# Side-chain replacements in a minibinder against a DUF1579 domain-containing protein

The starting design is a helical minibinder of 84 residues that rests its third and fourth helices on the strands and adjoining loops of its target, a DUF1579 domain-containing protein.

Target sequence: MHKHKAGPIFVALVVWLGWSATSAEARERIEFESVHINMVTSFDTLIVGDNADRFIALMRAQGAGRRISGPVEPPYSIEIWGTGDYADGMGEETGYGKFIFEDGSAFFEEWTGTAQNNRAVGTAIYYDGSGRFEGMTGGSNWDCTSMGDRFSCDVEGWIEVP

Starting binder sequence: DDEEIEEKILKMIKEHIDNPDKVIEELKENVDKLSEDSVYRILFEFIITMSEAYGPDSEEYREHLQKMMDIIMDYLDRKEEEEE

This is the structural model for those sequences.
Amino acid sequence: MHKHKAGPIFVALVVWLGWSATSAEARERIEFESVHINMVTSFDTLIVGDNADRFIALMRAQGAGRRISGPVEPPYSIEIWGTGDYADGMGEETGYGKFIFEDGSAFFEEWTGTAQNNRAVGTAIYYDGSGRFEGMTGGSNWDCTSMGDRFSCDVEGWIEVP
Amino acid sequence: DDEEIEEKILKMIKEHIDNPDKVIEELKENVDKLSEDSVYRILFEFIITMSEAYGPDSEEYREHLQKMMDIIMDYLDRKEEEEE
């Protein structure tokens, strides 16, 4: 089966859009590091058969974050929606997040990662910016450690605003 | 003493929903007396209580969360430096 999303090049139609967005409009790339601290507020599972070590899950979390390098930002709020597929203490996770900054500007992320032994690592793509983030693109690498219902993430990211 | 301070602040979160600055100032005055676990419990009780009361998208919640987080993240950074 060779069906895939057109990757970085959608069908011929999209080539122009990709070209117009690349070199001239990437001048305000902002790179940063952040720390996020979060609490799981709900965690619902579907256990597969009778094996409690194999399950799928739906998760919500809330938290806050701040920059530790890059342009200064006041702390911002975080909401997280996630799902995962777990076996034997390991899993593949995916979900969404929303970041709301002090001035009300916001953006979303779509994230994916892998979990093992109270640690999860992954990436995110930023989208749907509003306020000062209107039209933004970006992404991150993240590395989280959990203790009970809490988890803390080191985030390395970038944003580009038109 | 630590447990007494934490218990007082947790109670204040529920008693001062209409004036979160009272909670924030009490934490600011006492944060160095608290364990890391106490600080996390206070933060998350504040987040849950205030986001429910004001809405997570409200300006009032954002302003108070920012103040709370300034205190807590400064504390956590100082504790990390002490461990190194």
């Amino acid at each position: 089966m060779h069906k895939h999303k057109a990757g970085p090049i959608f069908v011929a139609l999209v080539v122009w859009l990709g070209w117009s967005a690349t070199s001239a409009e990437a001048r305000e790339r902002i790179e940063f590091e952040s720390v996020h601290i979060n609490m799981v507020t709900s965690f619902d599972t579907l256990i597969v058969g009778d094996n409690a070590d194999r399950f799928i899950a739906l998760m919500r979390a809330q938290g806050a974050g701040r920059r530790i390098s890059g342009p200064v930002e006041p702390p911002y709020s975080i909401e997280i929606w996630g799902t995962g597929d777990y076996a034997d203490g390991m899993g593949e996770e995916t979900g969404y997040g929303k970041f709301i900054f002090e001035d009300g500007s916001a953006f979303f992320e779509e994230w994916t990662g892998t979990a093992q032994n109270n640690r999860a690592v992954g990436t995110a793509i930023y989208y749907d910016g509003s306020g000062r983030f209107e039209g933004m693109t970006g992404g991150s690498n993240w590395d989280c450690t959990s203790m009970g219902d809490r988890f803390s993430c080191d985030v390395e990211g970038w944003i580009e605003v038109p | 003493d630590d447990e007494e301070i934490e218990e007082k602040i947790l109670k204040m979160i529920k008693e001062h929903i209409d004036n979160p600055d009272k909670v924030i100032e009490e934490l600011k005055e006492n944060v160095d007396k608290l364990s890391e676990d106490s600080v996390y419990r206070i933060l998350f009780e504040f987040i849950i209580t205030m986001s429910e009361a004001y809405g997570p998208d409200s300006e009032e919640y954002r302003e108070h969360l920012q103040k709370m987080m300034d205190i807590i993240m400064d504390y956590l950074d100082r504790k990390e430096e002490e461990e190194e």

On binder helix 3, Tyr40, Leu43 and Phe44 gather around target Ile37, while binder Asp37 pairs with target Arg150. Helix 4 crosses target Ala64, Pro75 and Ser77 and reaches target Arg66. All structures and effects on binding described here come from computation, not experiment. Each candidate derives from the parent sequence, the best design at that point.

## 1. Lys28Glu + Val39Met + Met73Tyr

Binder Lys28 (helix 2) and Val39 (helix 3) have no lasting contact with the target, whereas Met73 (helix 4) lies against target Arg66. Relative to the parent sequence, these replacements are predicted to disfavor complex formation, and they are dropped. The candidate cannot be placed reliably on the target, so contacts offer no explanation.

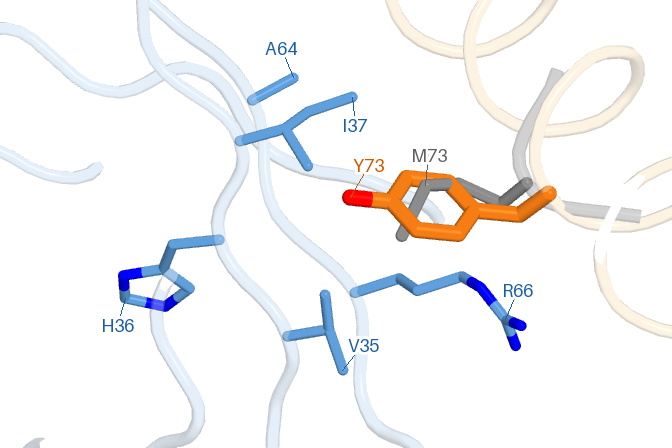
Met73Tyr, overlaid on the parent's pose, near target Val35, Ile37, Ala64 and Arg66, with the old side chain gray, the new one orange and target residues blue. Here and below, any dashes link polar atoms that lie close in one sampled model; the text follows the consensus of the predictions, so the two can differ.

## 2. Asp37Gln + Gln66Leu + Met73Glu

Binder Asp37 forms a salt bridge with target Arg150, Gln66 on helix 4 touches target Pro74 and Pro75, and Met73 meets target Arg66. In this binder, the combination reduces predicted binding, and the parent stands. No dependable pose emerges; losing the charge at position 37 or the nonpolar side chain at 73 may contribute.

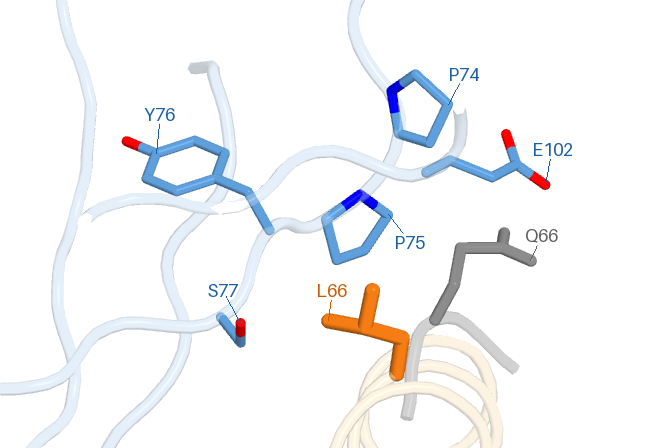
Gln66Leu beside target Pro74, Pro75, Tyr76, Ser77 and Glu102.

## 3. Met73Phe

Binder Met73 has target Arg66 as its only steady partner. With Met73Phe in place, the binder is expected to bind more tightly, and this candidate becomes the parent sequence. The ring keeps that contact and also reaches target Ile37, Ala64, Gly65 and Pro75. Alanine and glycine leave room on a strand's surface, and a broad, rigid ring probably covers this patch better than methionine does.

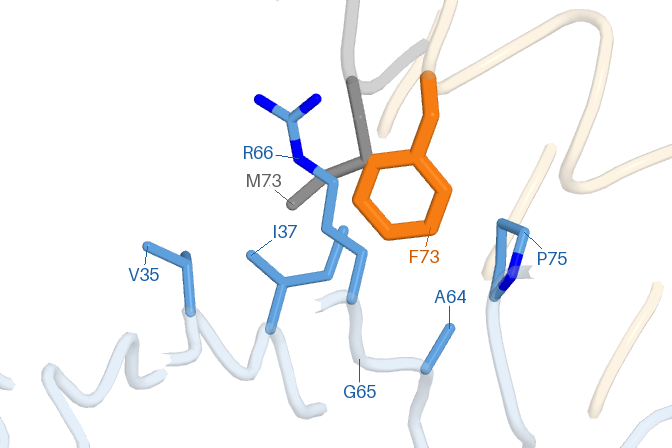
Met73Phe among target Ile37, Ala64, Gly65, Arg66 and Pro75.

## 4. Ile48Tyr + Ser51Thr + Gln66Phe

On binder helix 3, Ile48 touches target Thr41 and Ser51 hydrogen-bonds to target Gln62; binder Gln66 now lies against target Glu102. Compared with the parent sequence, the set is predicted to disfavor complex formation strongly, and it is discarded.

Tyr48 meets target Met39, Thr51 touches target Gln62 without the hydrogen bond, and Phe66 contacts target Tyr76, Ser77, Phe101 and Glu102. The binder shifts, and its Asp37 and Tyr40 lose target Arg150. That loss may explain the result, although no single replacement can be blamed.

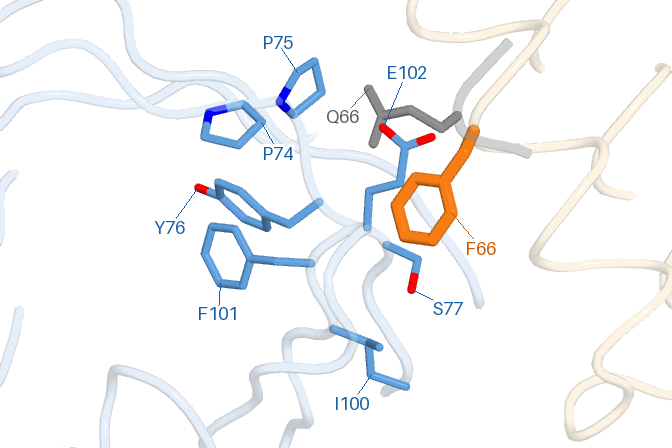
Gln66Phe with target Pro75, Tyr76, Ser77, Phe101 and Glu102.

## 5. Asp37Tyr

Binder Asp37, on helix 3, supplies the negative charge opposite target Arg150. Here Asp37Tyr sharply reduces computed binding and is not kept. The tyrosine only grazes the arginine, and binder Tyr40 loses its contact there too. A bulky neutral ring apparently cannot stand in for the salt bridge, which may help seat this end of the helix.

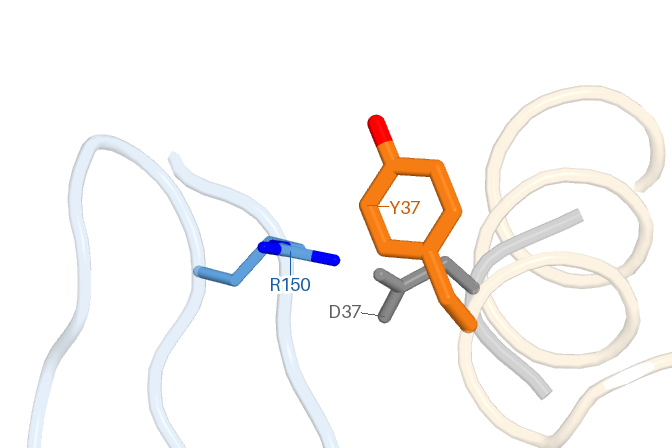
Asp37Tyr opposite target Arg150.

## 6. Met69Ile

Binder Met69, on helix 4, rests on target Ala64, Pro75 and Tyr76. Once it becomes isoleucine, the binder is predicted to bind more loosely, so the parent remains. Ile69 exchanges target Tyr76 for Ser77, while binder Ile48, Ser51 and Pro56 lose interactions farther away. Branching close to the backbone may fit poorly here and disturb how the helices settle.

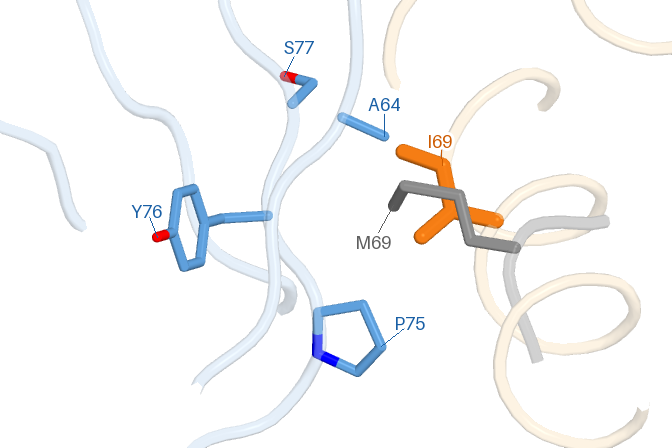
Met69Ile against target Ala64, Pro75, Tyr76 and Ser77.

## 7. Tyr40Trp + Asp70Asn + Phe73Ile

Binder Tyr40 contacts target Ile37 and Arg150, Asp70 on helix 4 brushes target Pro75, and Phe73 covers the patch around target Gly65. Relative to the parent sequence, the modelled replacements greatly disfavor complex formation, and none is retained.

Trp40 adds target Met39 and Asn70 stays marginal, but Ile73 reaches only target Arg66, and binder Phe44 loses target Ile37. Uncovering the patch is a plausible cause, though it is not tested separately.

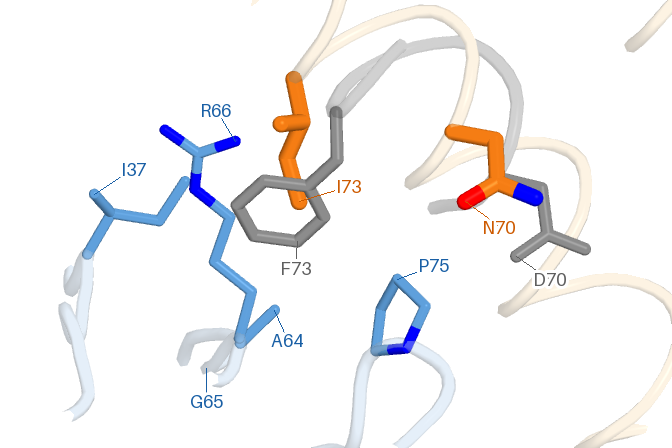
Phe73Ile and Asp70Asn with target Ile37, Ala64, Gly65, Arg66 and Pro75.

## 8. Met69Ala

Binder Met69 still spans target Ala64, Pro75 and Tyr76. In this binder, Met69Ala boosts predicted binding and is carried forward. Alanine touches only target Pro75, against which binder Asp70 now also settles. Taken with the isoleucine result, this suggests a tight space where a small, helix-favoring residue serves better than a larger hydrophobic one.

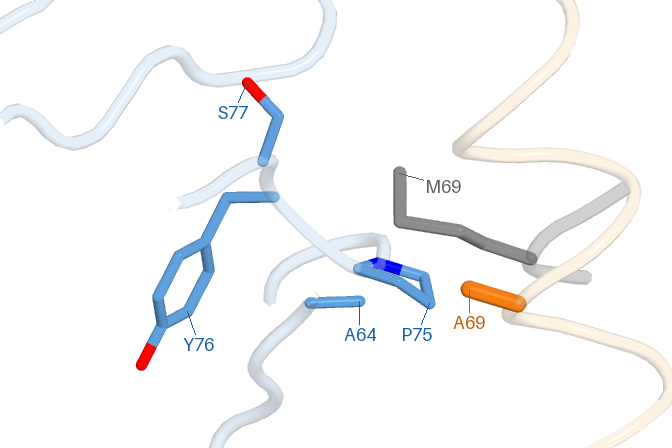
Met69Ala against target Ala64, Pro75, Tyr76 and Ser77.

## 9. Val31Ile + Asp57Gly + Glu82Ala

Binder Val31 (helix 2) and Glu82 (helix 4) make no persistent target contact. Binder Asp57, in a loop, pairs with target Lys98 but sits near the like charge of target Glu79. With all the replacements made, the binder is expected to hold the target more loosely, and the parent is kept.

Gly57 scarcely reaches target Glu79, and the other sites stay out of contact. A lost salt bridge and a floppier loop may outweigh the relief of repulsion, but effects within the binder are also possible.

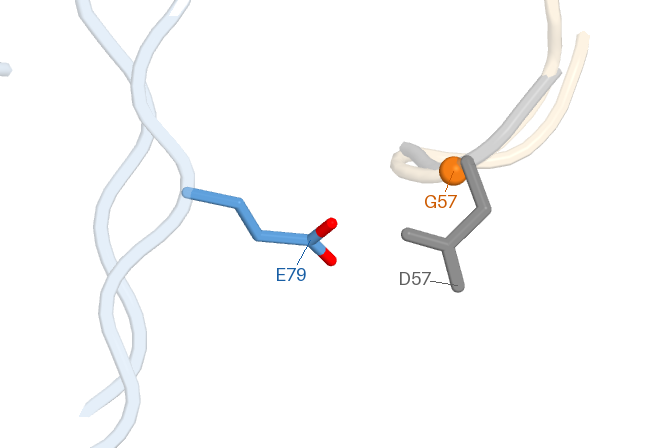
Asp57Gly near target Glu79, with the parent binder overlaid on the new pose.

## 10. Asp37Glu + Tyr61Phe + Asp77Leu

Binder Asp37 and Asp77 form salt bridges with target Arg150 and Arg66, respectively, while Tyr61 on helix 4 skims target Gln62 and Ser77. Against the parent sequence, the combination seems to leave predicted complex formation about the same, and it is not adopted.

Glu37 preserves its salt bridge, Phe61 rests on target Ser77, and Leu77 hardly meets target Arg66. Either acid appears workable at position 37, although gains and losses could be cancelling.

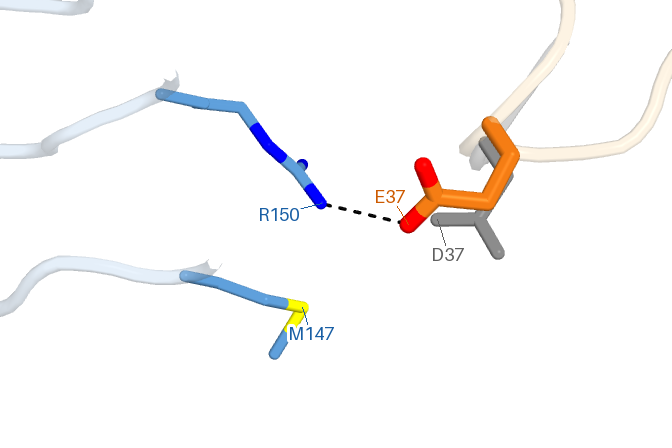
Asp37Glu near target Met147 and Arg150.

## 11. Ser51Thr + Gln66Phe + Asp70His

Binder Ser51 hydrogen-bonds to target Gln62, Gln66 bonds to the backbone of target Phe101 and touches target Glu102, and Asp70 lies on target Pro75. Together the replacements greatly boost predicted binding, giving a new parent sequence.

Phe66 contacts target Pro75, Tyr76, Ser77, Phe101 and Glu102. His70 keeps target Pro75 and hydrogen-bonds to target Glu102, while Thr51 simply leans on target Gln62. Candidate 4 shared Thr51 and Phe66 but left Asp70 close to target Glu102, so exchanging that acid for a hydrogen-bond donor probably helps. The two candidates also differ at binder positions 48 and 69, which prevents crediting histidine alone.

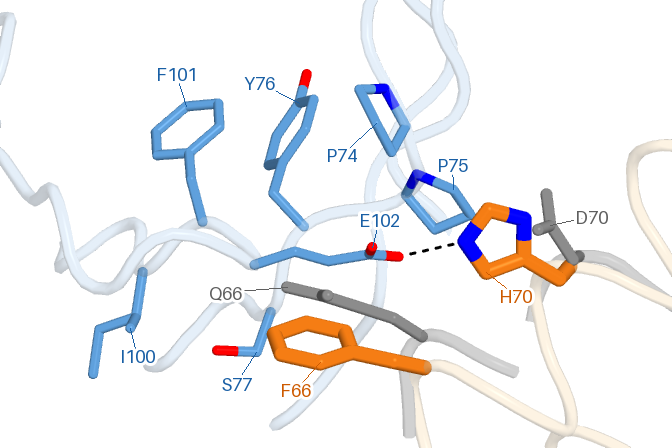
Gln66Phe and Asp70His with target Pro75, Tyr76, Ser77, Phe101 and Glu102.

## 12. Glu80Arg

Binder Glu80, late in helix 4, forms a salt bridge with target Arg66. After the charge is reversed, the binder is predicted to bind more loosely, so glutamate stays. Arg80 places a positive charge beside the target arginine, binder Leu76 loses contact there, and binder Leu65 loses target Ala64. Repulsion in place of attraction is the likely cause.

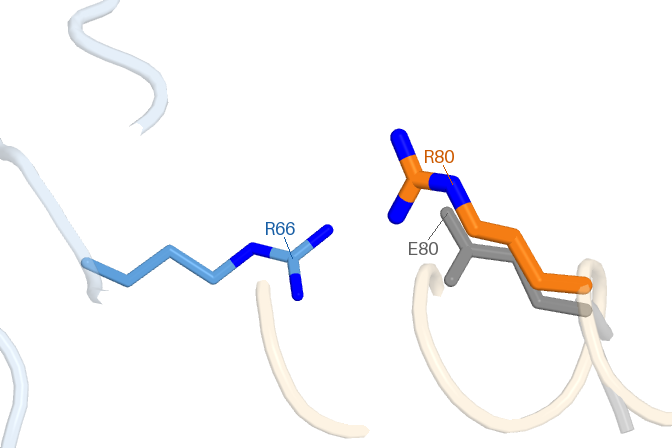
Glu80Arg beside target Arg66.

## 13. Arg41Asn + Ile48Leu + Phe66Tyr

On binder helix 3, Arg41 grazes target Arg150 and Ile48 now touches target Met39; binder Phe66 lies between target Pro75 and Glu102. Relative to the parent sequence, these replacements are predicted to favor complex formation, and all are carried forward.

Asn41 hydrogen-bonds to target Arg150, Leu48 stays on target Met39, and Tyr66 retains most of the ring's packing while hydrogen-bonding to the backbone of target Ile100 and Phe101. The added hydroxyl and the removal of a positive charge near the arginine could both contribute.

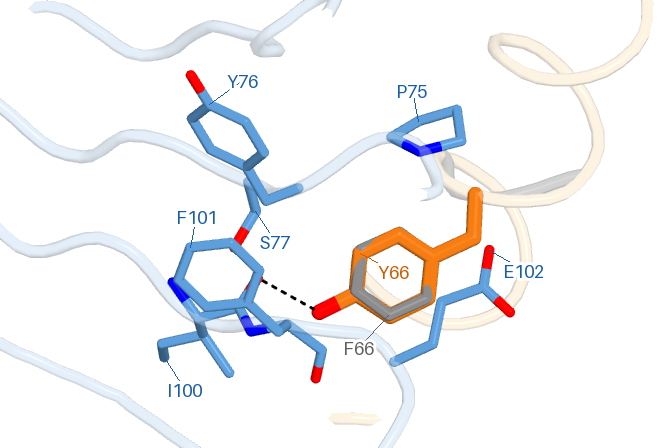
Phe66Tyr among target Pro75, Tyr76, Ser77, Ile100, Phe101 and Glu102.

## 14. Leu10Glu + Leu48Tyr + Tyr66Phe

Binder Leu10, on helix 1, has no regular target partner, Leu48 touches target Met39, and Tyr66 bonds to the target backbone. In this binder, the set does not appreciably alter computed binding, and the parent stands.

Glu10 remains out of contact, Tyr48 keeps target Met39, and Phe66 packs without the backbone bonds. The ring at position 66 may therefore matter more than its hydroxyl, unless the other replacements compensate.

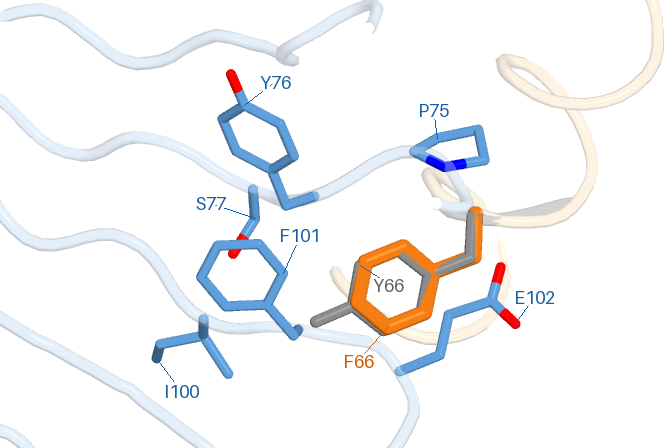
Tyr66Phe among target Pro75, Tyr76, Ser77, Ile100, Phe101 and Glu102.

## 15. Phe44Leu + Leu48Tyr + Leu76Val

Binder Phe44 covers target Ile37, Asn38, Met39 and Arg150, Leu48 meets target Met39, and Leu76 on helix 4 touches target Arg66. Once these are replaced, the binder is expected to bind much as before, and the parent is retained. Each new side chain keeps its predecessor's partners, although binder Leu43 and Phe73 lose target Ile37. These positions seem to tolerate some variation in size.

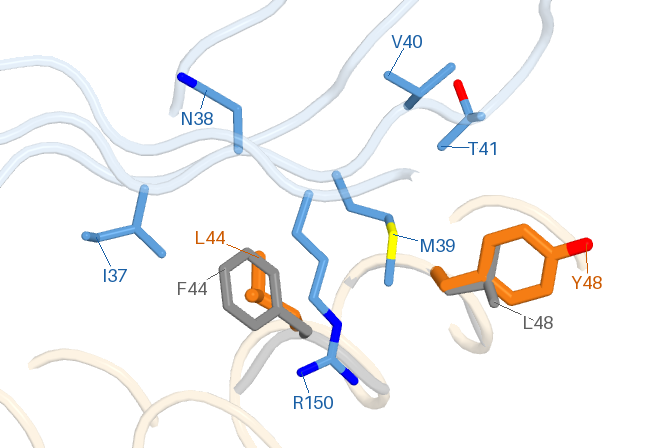
Phe44Leu and Leu48Tyr with target Ile37, Asn38, Met39, Thr41 and Arg150.

## The resulting design and the target's preferences

Candidate 13 is the best design overall, with a confidently modelled interface and far better predicted binding than the start. It carries Arg41Asn + Ile48Leu + Ser51Thr + Gln66Tyr + Met69Ala + Asp70His + Met73Phe.

Final binder sequence: DDEEIEEKILKMIKEHIDNPDKVIEELKENVDKLSEDSVYNILFEFILTMTEAYGPDSEEYREHLYKMAHIIFDYLDRKEEEEE

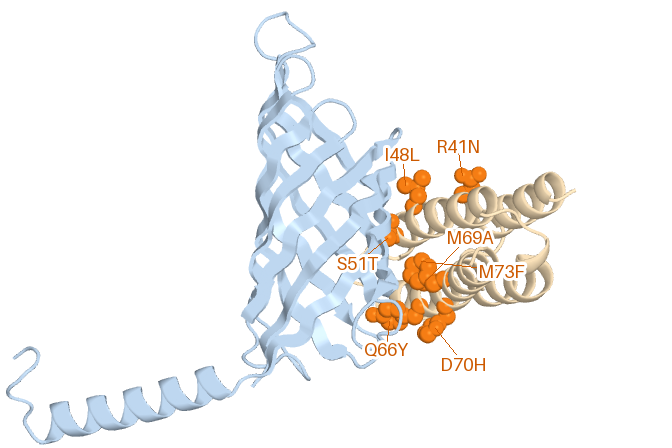
The whole final complex, with the target pale blue, the binder pale orange and side chains that differ from the start as orange spheres.

On binder helix 4, the predictions favor phenylalanine at 73, over target Ala64 and Gly65, and alanine at 69, against target Pro75; each is supported by a single replacement. Combined replacements support an aromatic ring at 66 together with histidine at 70, facing target Glu102. Target Arg66 prefers an acid at binder position 80, whereas the acid at 77 appears more dispensable.

On binder helix 3, Tyr40, Leu43 and hydrophobic side chains at 44 and 48 cover target Ile37 and Met39. Near target Arg150, the favored designs carry asparagine at 41 and an acid at 37, although that acid's salt bridge is not among the final design's steady contacts. The predictions argue against binder tyrosine at 37, isoleucine at 69 and arginine at 80 and, less directly, against glycine at 57 or giving up the phenylalanine at 73.